Client: The target is the DAC domain of the DNA integrity scanning protein DisA from Acetivibrio thermocellus: DDEIIEVLRMMAPGTSLREGLDNILLARTGALIVIGDSEKVLSLVDGGFYINKDYTPAHIYELAKMDGAIILSKDLKKILYANALLVPDTSIPTAETGTRHKTADRVAKQTGEVVVSISQRRNIITIYMGSRKYILRET

The starting design is an 84-residue minibinder: SEDEKAYKKIEKRVDNMFDDLKEKGIKLSELDKEDVKEFLEDLSKKSPPKKILKVLNKFSPEKLYKHLKIVVKILKEEKEKKNQ

In silico complex, binder last:
Amino acid sequence: DDEIIEVLRMMAPGTSLREGLDNILLARTGALIVIGDSEKVLSLVDGGFYINKDYTPAHIYELAKMDGAIILSKDLKKILYANALLVPDTSIPTAETGTRHKTADRVAKQTGEVVVSISQRRNIITIYMGSRKYILRET
Amino acid sequence: SEDEKAYKKIEKRVDNMFDDLKEKGIKLSELDKEDVKEFLEDLSKKSPPKKILKVLNKFSPEKLYKHLKIVVKILKEEKEKKNQ
């Protein structure tokens, strides 16, 4: 449970990460963001631009306008990839219905990393962590 | 070498993107071709050129232009901050 508390703290209102996520939500571009650059995550990446540039809320906002996934370093200091196609094992079960959310769920289960999906239509931020799912709502 | 061949294909893909968009009458003023080539040259030092080429070939010219515009903008902004 300490693990989930730390994840929720990095996304708490007022944090730099939360600012970026909220900007994407308001822009209604949607997003798929992996927090963690483990070998397991990188092995699932098919293509994309390796950019390795400083994370800022403005950068992730702009990059979310692209198709594909954004991969952040675990310490949140760097944006490593943009426009990445994530190719998780499709045999991993998921209850999600949308392609973006199915991918996010499977990657989180397969890698153990935190995956954030931002819905273009539903205006919600969903966090996947292993088999756990959390929905962040405006307060 | 294989890397040199891949670099030449990368440059050709960029040239073809700009040519195709120009033929379609799309305004190209927001992205400098030289900035794109610089970005891709820098990227080639960190990623295999064949992998880069696969990414470039995945997109239509229009979508590739849009994505490159975003990435190049970020690189220029970061460069300007360091030069302050």

Where do they meet?

Consultant: All structures and binding outcomes here are computed predictions, not measurements. Binder helices 2 and 3 lie against the target loop from D46 to I51, which carries F49 and Y50. Binder helix 4 covers the target's H59, L63 and M66, with salt bridges nearby to target K53, E62 and D67.

Client: Will F39L with I74R let the binder engage the target more strongly?

Consultant: No, less strongly in the prediction, so the start is kept. Binder F39 rests on target F49, and binder I74 on target H59 and L63, but the variant has no reliable pose. Either shrinking the first or charging the second could spoil hydrophobic packing.

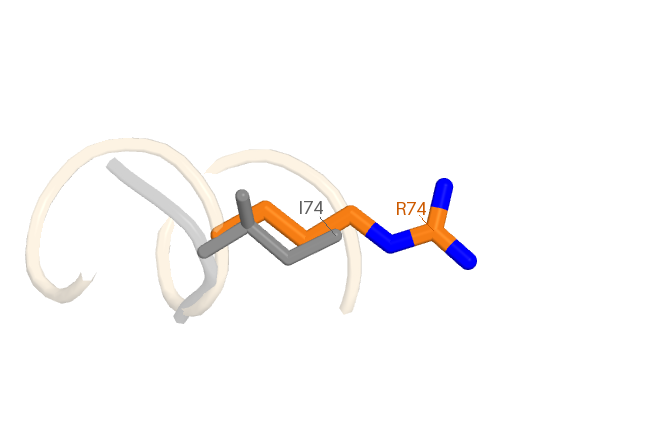
I74R, with the old binder laid onto the new pose: old side chain gray, new orange, and no target residue (otherwise blue) near enough to draw. In every panel, a dashed line is a polar contact in that particular model; the text follows the consensus of the predictions, so the two can differ.

Client: How does the L56F variant bind compared with the start?

Consultant: It is predicted to bind slightly more tightly, becoming the best design so far. On binder helix 3, leucine only grazes target F49, whereas the larger phenylalanine ring packs against it. Binder L68 and L75 lose their packing on target F49 and K53 respectively, which may limit the gain.

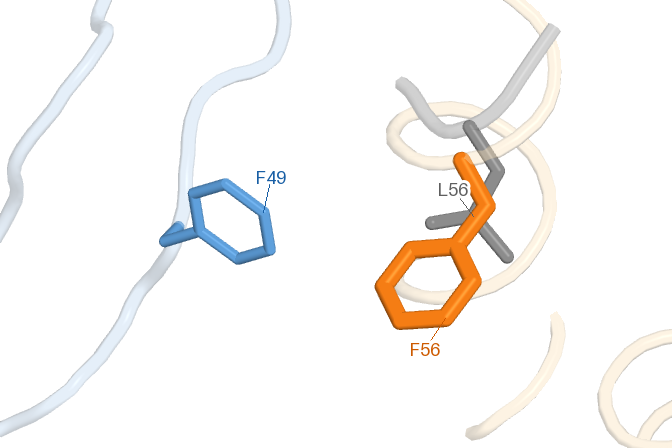
L56F beside target F49.

Client: Does adding S47L lose or gain affinity?

Consultant: Neither, by the prediction, so it is dropped. In a binder loop, leucine settles on target Y50, which serine hardly reaches. Contacts elsewhere both form and break, perhaps cancelling out.

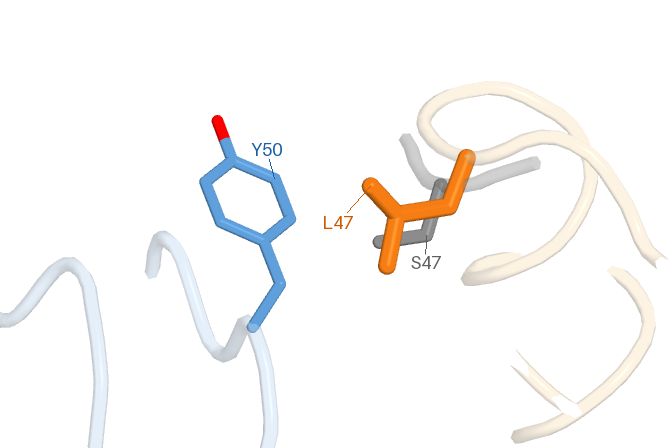
S47L beside target Y50.

Client: Would the I70S variant outcompete the best design so far?

Consultant: Plausibly not; they are modelled as evenly matched, and I70 stays. This helix 4 isoleucine lies across target E62, L63, K65 and M66. Serine keeps only E62 but hydrogen-bonds to it, which may help offset the lost packing and a broken salt bridge between binder K73 and target E62.

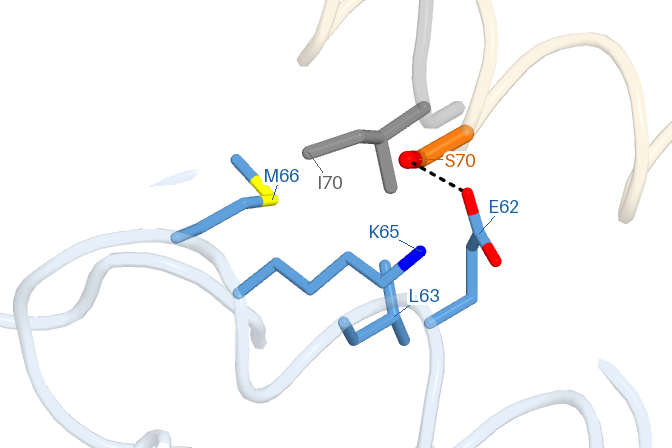
I70S with target E62, L63, K65 and M66.

Client: Is binding impaired by Y65F, K66Q, H67F and I74E together?

Consultant: Yes, predicted binding is severely impaired, and the edits are discarded. Beforehand, binder K66 hydrogen-bonds to the backbone of target K65, binder H67 meets target F49 and M66, and binder Y65 has no stable partner. Afterward, no dependable pose emerges. A charge at binder position 74, beside hydrophobic target L63, is again a suspect, though not isolated.

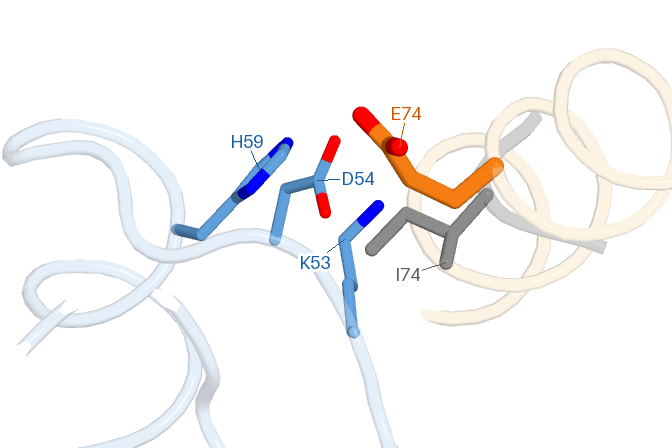
I74E with target K53, D54 and H59, the old binder laid onto the new pose.

Client: Will D42Q, K58N, I74S and L75Y make the binder engage more strongly?

Consultant: No, about as strongly in the model, so none is kept. Binder D42 and K58 give up salt bridges to target K53 and D46 respectively, and binder Y75 finds no steady contact. Binder S74 trades packing on target H59 and L63 for a hydrogen bond to target K53, so a small polar residue seems tolerable there in this combination.

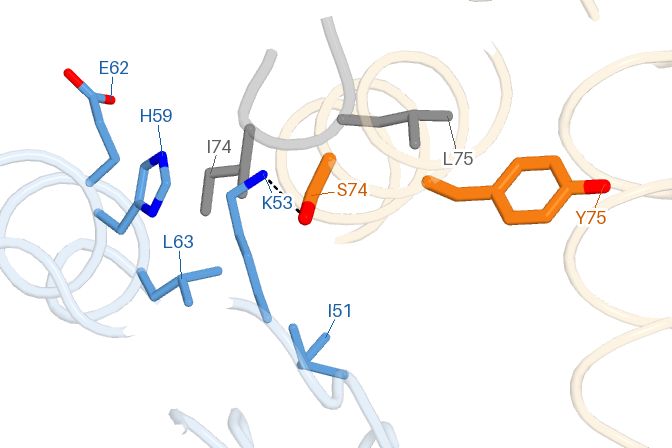
I74S and L75Y with target I51, K53, H59, E62 and L63.

Client: Describe how the variant with K46N and E78T binds.

Consultant: It is expected to bind more tightly than the best design so far, and both edits join L56F. Binder position 46, on helix 2, packs against target Y50 either way. Binder E78 forms a salt bridge with target K53 but also sits near negatively charged target D54, while threonine only brushes target K53 and H59. Relief of that repulsion may help, as may removing the lysine.

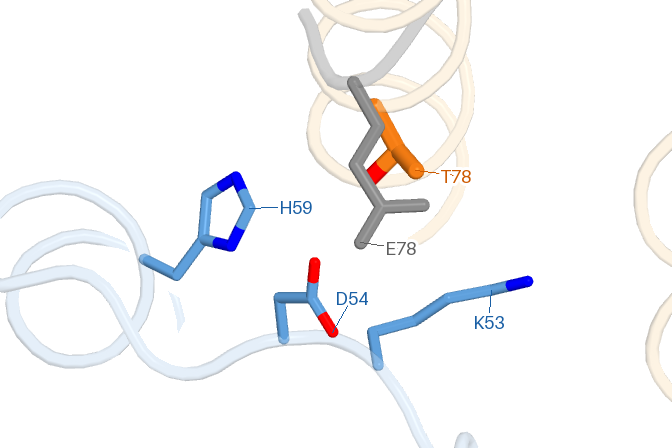
E78T with target K53, D54 and H59.

Client: Does combining S47A, K63Y, I70E and V71F lose or gain affinity?

Consultant: It loses a great deal of predicted affinity and is set aside. With no trustworthy pose, only the old contacts offer clues. Binder K63 can no longer pair with target D67, and I70E puts an acid where the binder met target E62, L63 and M66. Binder S47 and V71 touch the target only lightly beforehand. No single edit can be blamed.

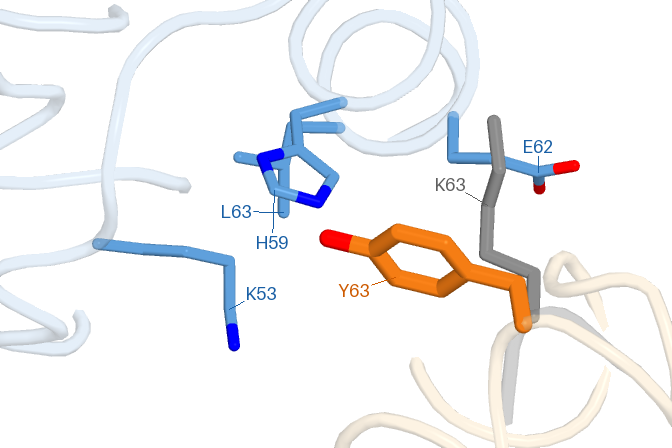
K63Y with target K53, H59, E62 and L63, the old binder laid onto the new pose.

Client: Would V55E outcompete the best design so far?

Consultant: Plausibly not; the predictions are about level, so valine stays. Both side chains lie on target G47 and G48, where the lack of side chains leaves backbone accessible. Glutamate hydrogen-bonds to that backbone at G48, but binder positions 55 and 39 stop packing on target F49, possibly an even trade.

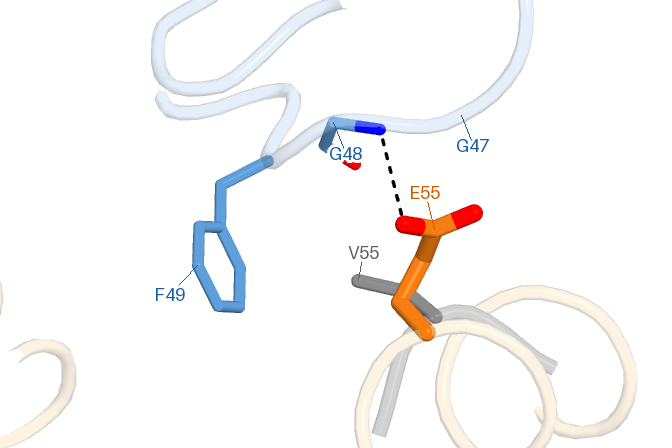
V55E with target G47, G48 and F49.

Client: Is binding impaired by N46K with S47T?

Consultant: Yes, it is predicted to be impaired, and neither edit is kept. Binder K46 still leans on target Y50, while position 47 shifts its glancing contact from target Y50 to G48. Binder V55 loses the target glycines, and binder D42 its salt bridge to target K53, suggesting a poorer fit along the loop.

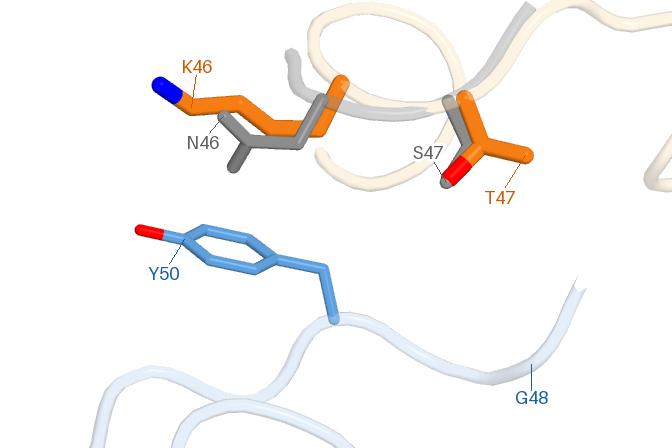
N46K and S47T with target G48 and Y50, the old binder laid onto the new pose.

Client: Will D42G, L43V, H67M and I70K strengthen engagement?

Consultant: No, modelled engagement is far weaker, so all are dropped. Beforehand, binder D42 pairs with target K53, binder L43 skims target F49 and Y50, and binder H67 and I70 both cover target M66. The variant cannot be placed with confidence. Glycine may destabilize helix 2, and lysine may suit the hydrophobic patch poorly.

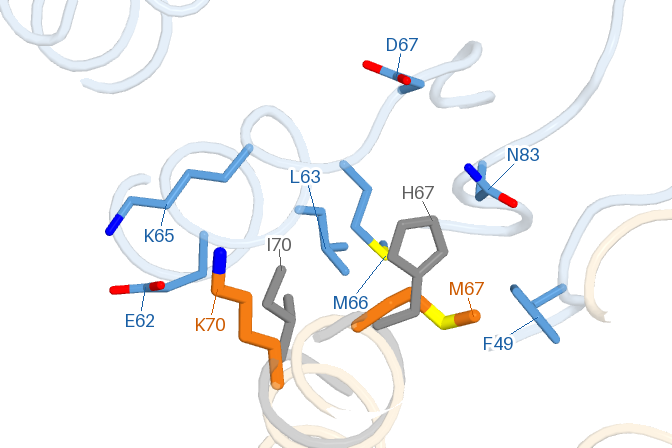
H67M and I70K with target residues including F49, E62, L63 and M66.

Client: How does a variant with N46I, V55E, V71L and L75F compare?

Consultant: It is predicted to bind far more tightly and becomes the best design so far. Binder I46 reaches target I51 as well as Y50. On helix 4, marginal contacts become real packing: binder L71 on target F49 and M66, and binder F75 on target I51 and K53. Binder E55 again bonds to the target G48 backbone. Since V55E alone changes little, the three hydrophobic edits probably supply the gain, despite some contacts lost elsewhere, though their shares are unknown.

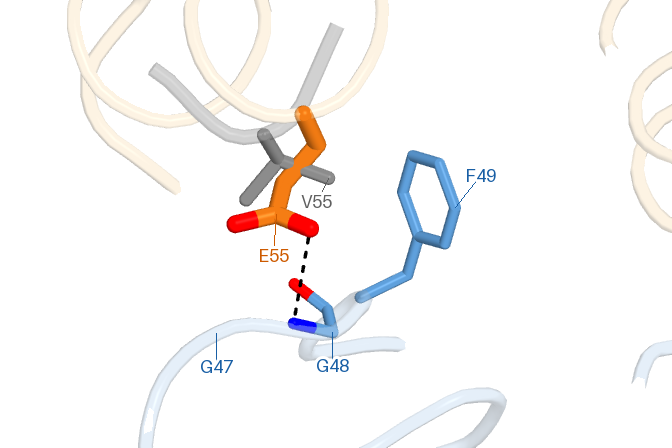
V55E in this variant, with target G47, G48 and F49.

Client: Does F56I with F59L lose or gain affinity?

Consultant: It loses predicted affinity, so both phenylalanines stay. Binder I56 scarcely reaches target F49, while L59, in a binder loop, still packs there. That points tentatively to position 56, consistent with L56F.

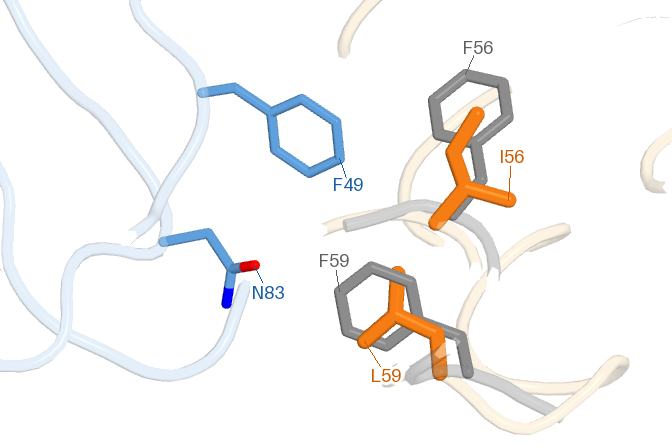
F56I and F59L with target F49 and N83.

Client: Would I46K with F59Y outcompete the best design so far?

Consultant: No, it is expected to lose by a wide margin and is discarded. Binder K46 keeps target Y50 and bonds to the target I51 backbone, but brings its charge near target K53. Binder Y59 leaves target F49 to hydrogen-bond with target N83, and binder F75 loses its packing. The new polar contacts apparently cannot repay the repulsion and lost hydrophobic contact.

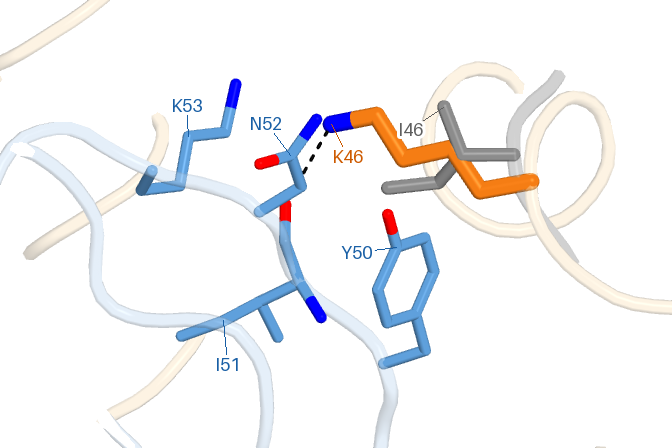
I46K with target Y50, I51, N52 and K53.

Client: Is binding impaired by K63H?

Consultant: No, predicted binding is preserved, though without a gain lysine stays. Its salt bridge from helix 4 to target D67 gives way to a faint histidine contact, suggesting that this pairing contributes little.

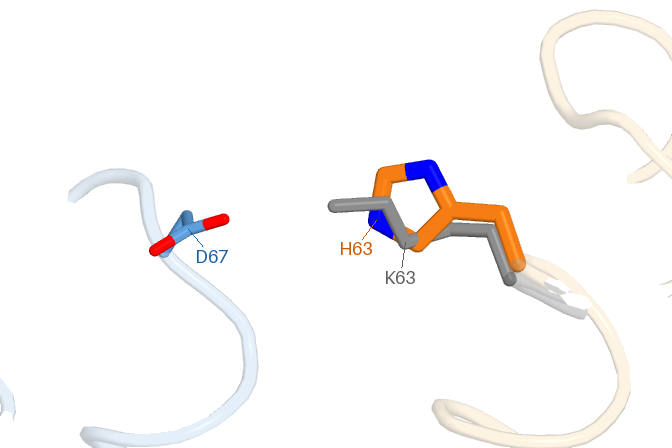
K63H beside target D67.

Client: Which design is best overall?

Consultant: The one carrying K46I, V55E, L56F, V71L, L75F and E78T relative to the start. It has a confidently modelled interface and far stronger predicted binding: SEDEKAYKKIEKRVDNMFDDLKEKGIKLSELDKEDVKEFLEDLSKISPPKKILKEFNKFSPEKLYKHLKILVKIFKETKEKKNQ

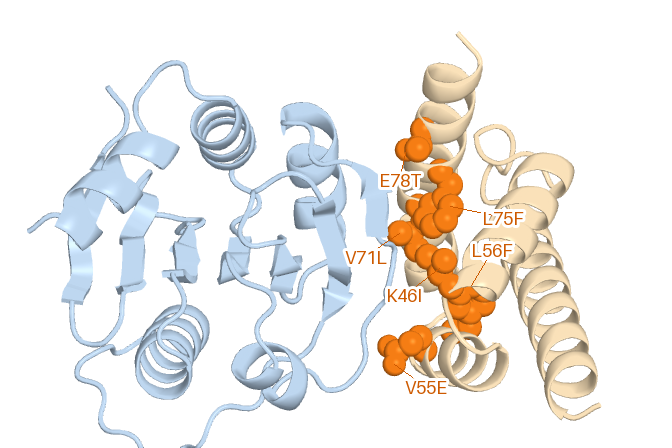
The final complex, target pale blue and binder pale orange, with side chains that differ from the start as orange spheres.

Client: What does this target want from a binder?

Consultant: The predictions favor hydrophobic coverage of target F49, Y50, I51 and M66. On the binder, that means phenylalanines at 56, 59 and 75, isoleucine at 46 and leucine at 71. They also lean toward neutral threonine at binder position 78, where glutamate lies near target D54.

Other binder positions look more forgiving: 55 takes valine or glutamate, 63 takes lysine or histidine, and the isoleucines at 70 and 74 each give way to serine in a variant with little predicted change.

The predictions disfavor lysine at binder position 46, charges at 70 or 74, and replacing the phenylalanines around target F49, although each warning comes from combined edits. An added hydrogen bond seems to bring no gain here when it costs hydrophobic packing.